Substitutions in a minibinder against a DUF4362 domain-containing protein

The target was a DUF4362 domain-containing protein from Bacillales.

Target sequence: MFIFLGGCSPATLLDAIEESGREHTEILFEDNNDNVVIFLSEDYTGQPMLSINTFSVDDSGYKYNSGSGEHSSDIDTSKIFEKIRVTSVGNNSFGALWGTVFLPNAETVNYSLEDENGDVIYTSSIEISEKNSVYQKLPEDIYDHTKRLHYKILDDHNDVLVEW

Starting binder: MDLEEFASLAGIKFNILYLSTKNFNEEVKKEGKDIDEAINELYLTAKSIMSIETAINFLEEFLEEAKKQEDFDEDLYEFVKKFIEYIKSQ

This is the structural model for those sequences.
């Protein structure tokens, strides 16, 4: 029996993501100011994937904006897992630094962005979430000129664990 | 059920632990990685994504499922047993 779904949306963001065909999903970060979600899931082969995209929410429920604006990448399970990148997010995109840090004792990411000439045009620091994610929306003029990312991952004593 | 399906059905972080365990075992077996080093790195991986108690519970269930496989992988089985012993000794 098919249920008519017109006019109804899932009550949770997780259900909206899984209705788009994603399996074994875990949300790592949800920003309700930018309507951004970072999540783990599996592709059709069982390969772990890390994704970022936007969603919408209204009185009817959640809608995951599948199809476009999503960035996904494989998780490399043979190495210590940090994957931090600068990308656009969503269809009417803005730039963000985002990713995961599955690294014990990691507390902070300090990062810098360079333009095409190698000049540092932005620096910032962000705390790693309890679910091992990082997210920071970038100013538009900074994102538009960013060509290279550098970062350090620090512990709670400011000792460097990883430098990229 | 096969081990890939078992790990996948347990949840995404358990699947990550399974795949990491498999990869470290292959590095020891085929690439000459020191087993104590591999186990320590795997312990750090497990600790970063779940409680150690949760990891032990999953790995013990994994061992029971591994025994049921038609193509029993003794090397992987023994590697996981050694990992569980290491965790419990911490």
């Amino acid at each position: 029996m098919f249920i008519f779904l017109g006019g109804c949306s899932p009550a949770t963001l997780l259900d909206a993501i899984e209705e788009s065909g994603r399996e074994h999903t875990e949300i790592l970060f949800e920003d309700n100011n930018d309507n951004v979600v970072i999540f783990l899931s599996e592709d059709y082969t069982g390969q772990p994937m890390l994704s970022i995209n936007t969603f919408s929410v209204d009185d009817s429920g959640y809608k995951y904006n599948s199809g476009s604006g999503e960035h996904s990448s494989d998780i490399d399970t043979s190495k210590i897992f940090e994957k931090i990148r600068v990308t656009s997010v969503g269809n009417n995109s803005f730039g963000a630094l985002w990713g995961t840090v599955f690294l014990p004792n990691a507390e902070t990411v300090n990062y810098s962005l360079e333009d095409e000439n190698g000049d540092v045009i932005y620096t910032s620091s962000i705390e790693i979430s309890e679910k091992n994610s990082v997210y920071q929306k970038l100013p538009e003029d900074i994102y538009d000129h960013t060509k290279r990312l550098h970062y350090k991952i620090l512990d709670d004593h400011n000792d460097v664990l990883v430098e990229w | 059920m096969d081990l890939e399906e078992f790990a996948s059905l347990a949840g995404i972080k358990f699947n990550i632990l399974y795949l990491s365990t498999k990869n470290f075992n292959e590095e020891v077996k085929k690439e000459g990685k020191d087993i104590d080093e591999a186990i320590n790195e795997l312990y750090l991986t497990a600790k970063s994504i779940m409680s150690i108690e949760t990891a032990i519970n999953f790995l013990e269930e994994f061992l029971e499922e591994a025994k049921k496989q038609e193509d029993f992988d003794e090397d992987l089985y023994e590697f996981v047993k050694k990992f569980i012993e290491y965790i419990k000794s911490q």

Nothing was measured at the bench; the structures and the effects on binding were all computational predictions.

The first mutant, L19V in the binder's second helix, ranked far lower than the starting design, which remained the template. Leu19 had rested against target Pro48 and Thr77, whereas with valine the binder could not be placed reliably. Valine is shorter and branches close to the backbone, so it may have been unable to span those two residues.

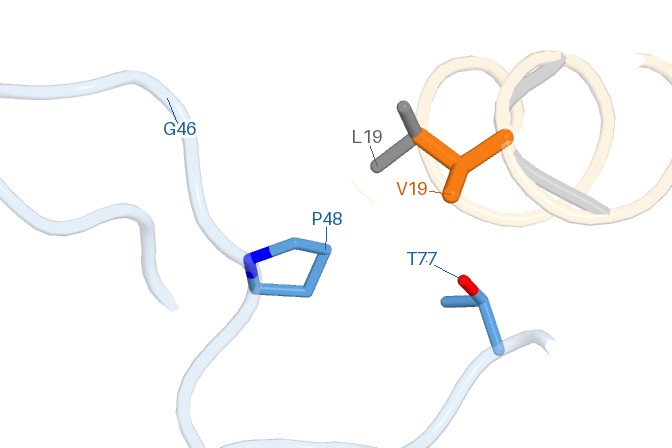
L19V laid onto the earlier design's pose, with the old side chain gray, the new one orange, and target Gly46, Pro48 and Thr77 blue. Dashes in these pictures mark polar contacts in a single prediction; the text goes by what most predictions agree on, which may be fewer bonds.

With L19D, predicted binding was greatly reduced, and the template was unchanged. Again no trustworthy arrangement of the complex emerged. Replacing leucine against target Pro48 and Thr77 would mean partly burying a carboxylate with no positive partner, probably a costly exchange.

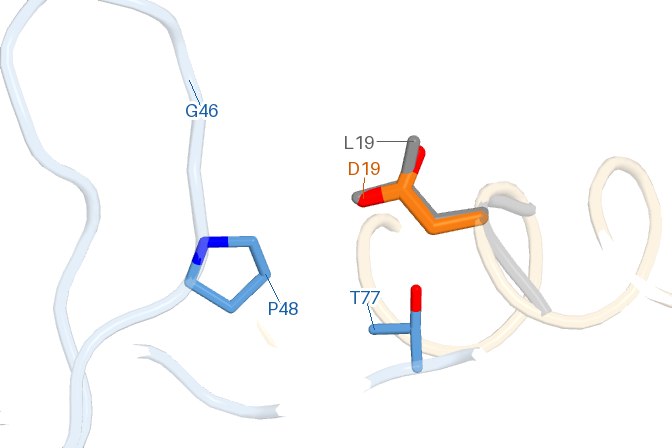
L19D laid onto the earlier design's pose, with target Gly46, Pro48 and Thr77.

E27Q, further along helix 2, ranked higher and became the template. Glu27 had only grazed target Ser78, but glutamine hydrogen-bonded to its backbone, plausibly because an amide can donate a hydrogen bond where a carboxylate cannot. Nearby, binder Asn23 gained packing and a backbone hydrogen bond with target Thr77, and binder Phe24 settled against target Lys79.

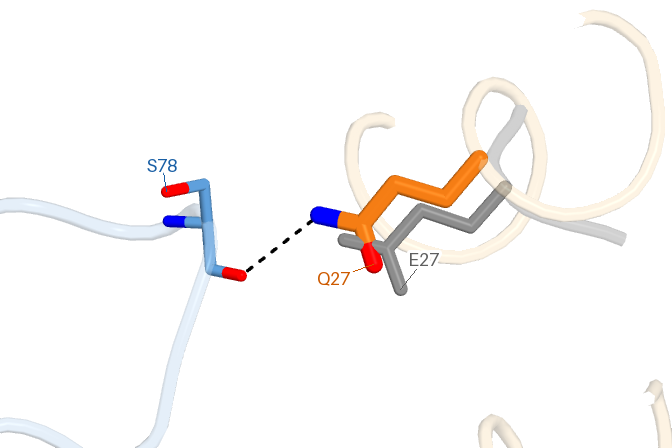
E27Q with target Ser78.

The modelled interaction got weaker with S48Q in helix 3, and the substitution was dropped. Ser48 had fitted against target Phe102, Leu103 and Pro104 while hydrogen-bonding to the Phe102 backbone. Glutamine kept only the Leu103 contact, and binder Lys13 and Leu44 lost touch with target Leu40 and Ile80, respectively. The longer side chain probably held the helix away from this loop.

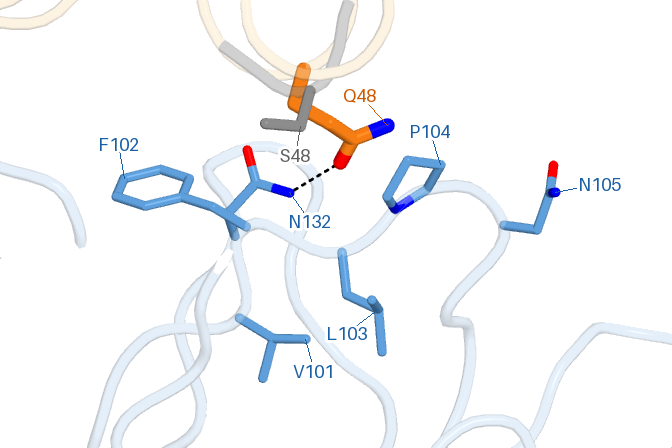
S48Q with target residues Val101 to Asn105 and Asn132.

K13R in helix 2 made predicted binding much stronger and was carried forward. Lys13 had lain against target Glu26 and Leu40, forming a salt bridge with the glutamate. Arginine gave up Leu40, but kept the packing and salt bridge at Glu26 and added hydrogen bonds to target Asn132 and the backbone of Lys131. Its broad guanidinium group, with several donors, could apparently serve all these partners at once.

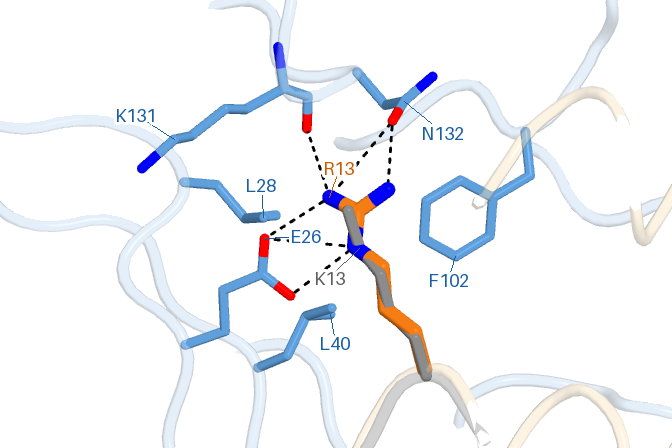
K13R with target Glu26, Leu28, Leu40, Phe102, Lys131 and Asn132.

The helix 3 mutant E41G ranked lower, so glutamate stayed. Glu41 had leaned on target Ile80, presumably through the nonpolar stem of its side chain, and glycine made no lasting contact. Glycine's flexibility may also have loosened the helix.

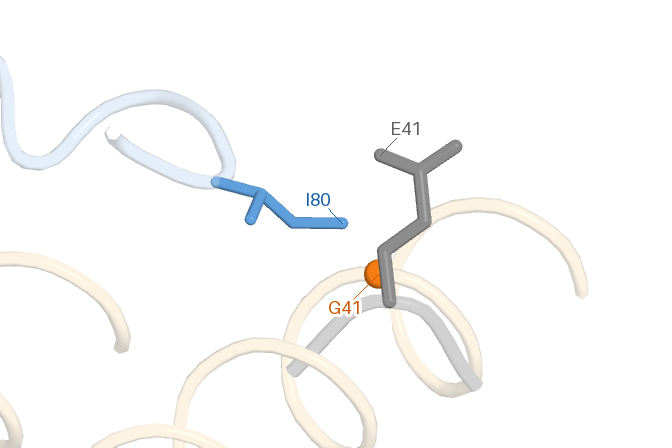
E41G with target Ile80.

One turn along, T45M left predicted binding essentially unchanged and was not adopted. Threonine and methionine both merely brushed target Ile80, so the extra hydrophobic length brought no new packing.

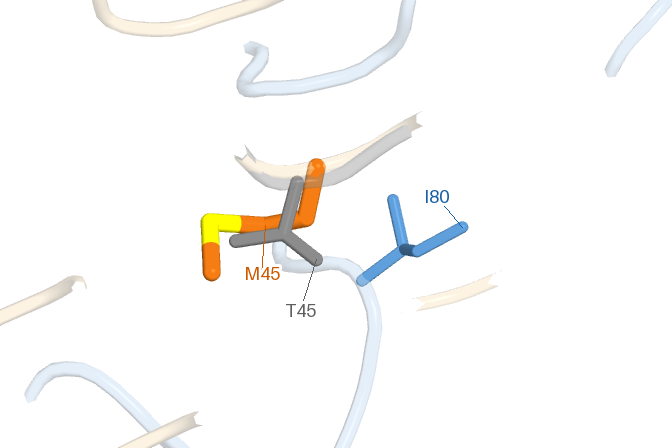
T45M with target Ile80.

L19Y weakened the modelled interaction, and the template kept its leucine. Tyrosine preserved the contacts with target Pro48 and Thr77 and also reached Gln47, but binder Ile12 lost its packing against target Glu42. The ring may have been accommodated at the expense of the fit further up the helix.

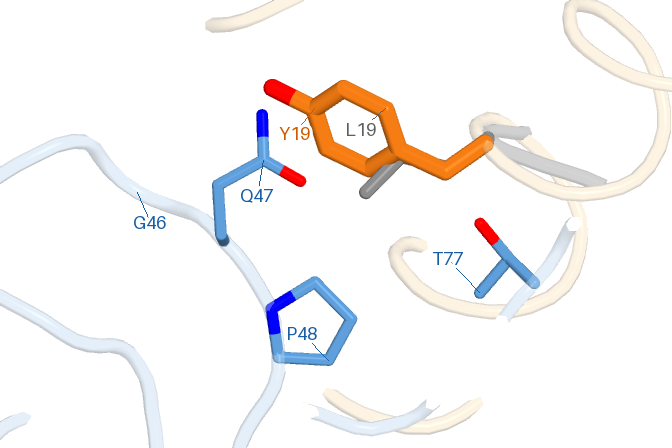
L19Y with target Gly46, Gln47, Pro48 and Thr77.

Predicted binding was reduced with L19S, which was set aside. Serine touched target Ser78 in place of Pro48 and Thr77, and binder Asn23 lost its hydrogen bond to the backbone of target Thr77. A small polar group seemed unable to fill the space that leucine had occupied.

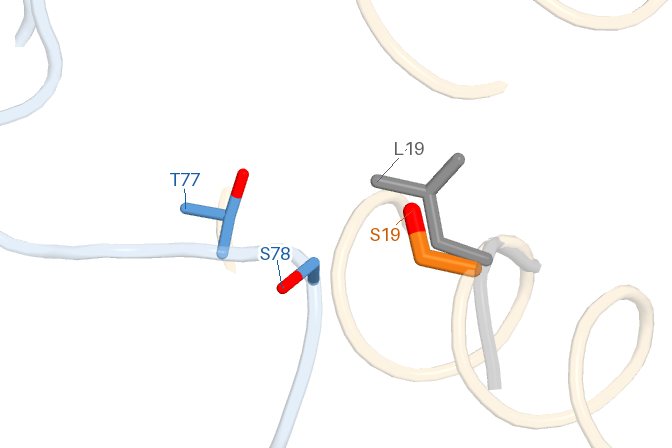
L19S with target Thr77 and Ser78, the old binder laid onto the new pose.

F24Y in helix 2 improved predicted binding and joined the template. Phe24 had contacted target Ser78 and Lys79. Tyrosine no longer packed against Ser78, but stayed on Lys79 and hydrogen-bonded to the backbone of target Ile80, while binder Ile16 gained a contact with target Phe102. The likely advantage was the hydroxyl, which gave the ring a polar anchor on the loop's main chain.

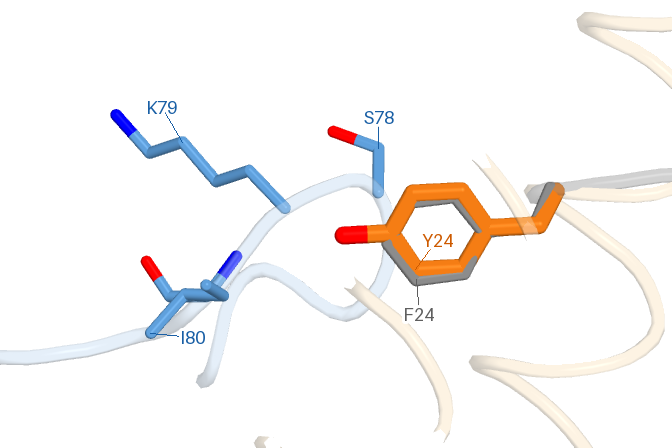
F24Y with target Ser78, Lys79 and Ile80.

I49L in helix 3 ranked about level with the template and was not kept. Either isomer sat against target Phe102. Binder Ile16 lost its own contact with that ring, and binder Ser48 lost target Pro104, but neither loss registered in the ranking.

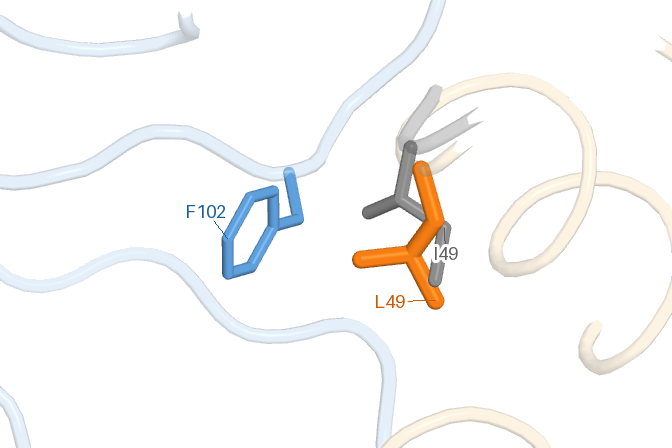
I49L with target Phe102.

In helix 1, L9Y made no appreciable difference to predicted binding, so leucine was retained. Tyrosine packed against target His24, which Leu9 had only skimmed, and the backbone of binder Ser8 gained a hydrogen bond to the same histidine. The contacts did not explain why these additions brought no benefit.

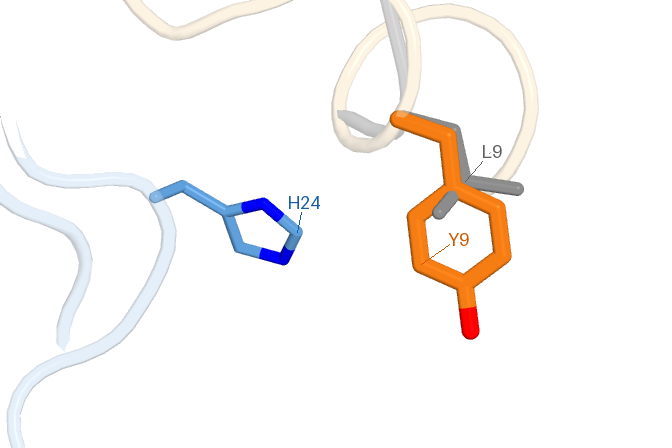
L9Y with target His24.

The modelled interaction became much weaker with L19N, and the template stood. Asparagine lost leucine's contact with target Pro48, lying against Thr77 and Ser78 and hydrogen-bonding to the Thr77 backbone. The binder shifted, so that its Asn15 and Ile16 now met target Thr77 and its Arg13 met target Phe102. At the same time, binder Ser8 and Asn15 lost their hydrogen bonds to target Glu42, and binder Ile12 left target Pro48. The new contacts apparently could not compensate for those lost on the target's strands.

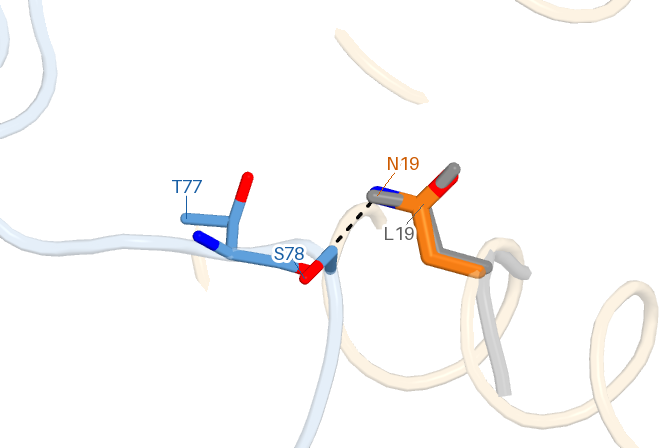
L19N with target Thr77 and Ser78, the old binder laid onto the new pose.

I84Y in helix 5 ranked about the same and was not taken forward. Neither side chain made a persistent contact with the target, consistent with a position outside the interface.

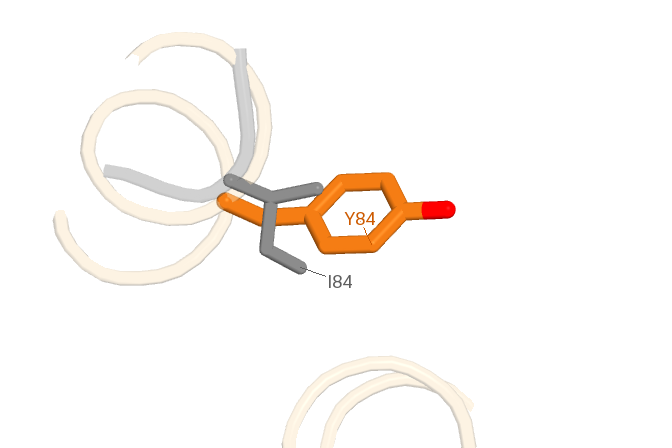
I84Y, with no target residue close enough to be drawn.

With I12K in helix 2, predicted binding was far weaker, and isoleucine stayed. Ile12 had nestled among target Leu40, Ser41, Glu42 and Pro48, whereas the lysine mutant had no dependable binding mode. Burying a long, charged side chain in that partly hydrophobic site was probably too costly, even with a glutamate nearby.

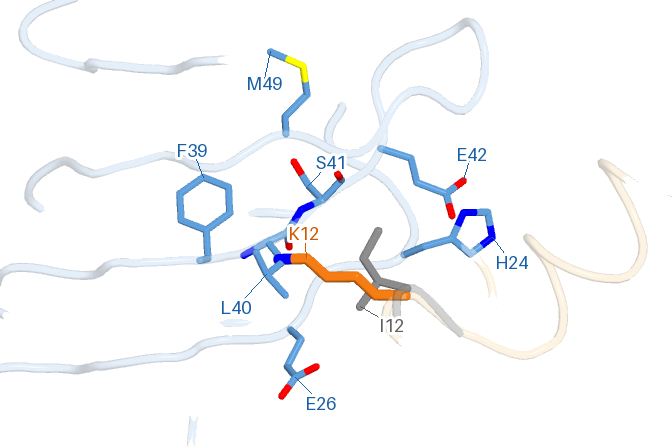
I12K laid onto the earlier design's pose, with target His24, Glu26, Phe39, Leu40, Ser41, Glu42 and Met49.

The best design of the series was K13R/F24Y/E27Q, which ranked far higher than the start and had a confidently predicted interface.

Its sequence: MDLEEFASLAGIRFNILYLSTKNYNEQVKKEGKDIDEAINELYLTAKSIMSIETAINFLEEFLEEAKKQEDFDEDLYEFVKKFIEYIKSQ

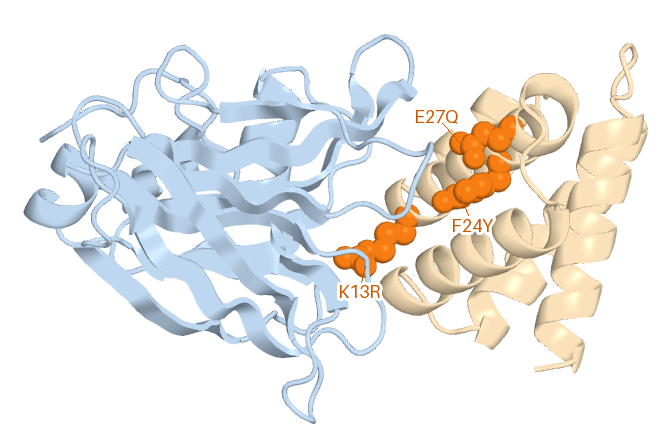
The whole final complex, with the target pale blue, the binder pale orange and the K13R/F24Y/E27Q side chains as orange spheres.

Taken together, the predictions favored a binder whose second helix laid aliphatic side chains around target Pro48, namely Ile12, Ile16 and Leu19. Position 19 appeared to need both hydrophobicity and leucine's shape, since smaller, larger, polar and charged replacements all ranked lower. Around that centre, the preferred side chains were hydrogen-bond donors: arginine at 13 for target Glu26, Lys131 and Asn132, and tyrosine at 24 and glutamine at 27 for the backbone of target Ile80 and Ser78. Binder Ser8 and Asn15 bonded to target Glu42, and binder Asn23 to target Thr77, although these three positions were never varied.

On helix 3, the predictions favored a small serine at 48 against the target's Phe102 to Pro104 loop, either isoleucine or leucine at 49, and a side chain at 41 long enough to reach target Ile80. The larger residues tried at binder positions 9, 45 and 84 offered no predicted gain. The changes to avoid were lysine at 12, departures from leucine at 19, glycine at 41 and a longer side chain such as glutamine at 48.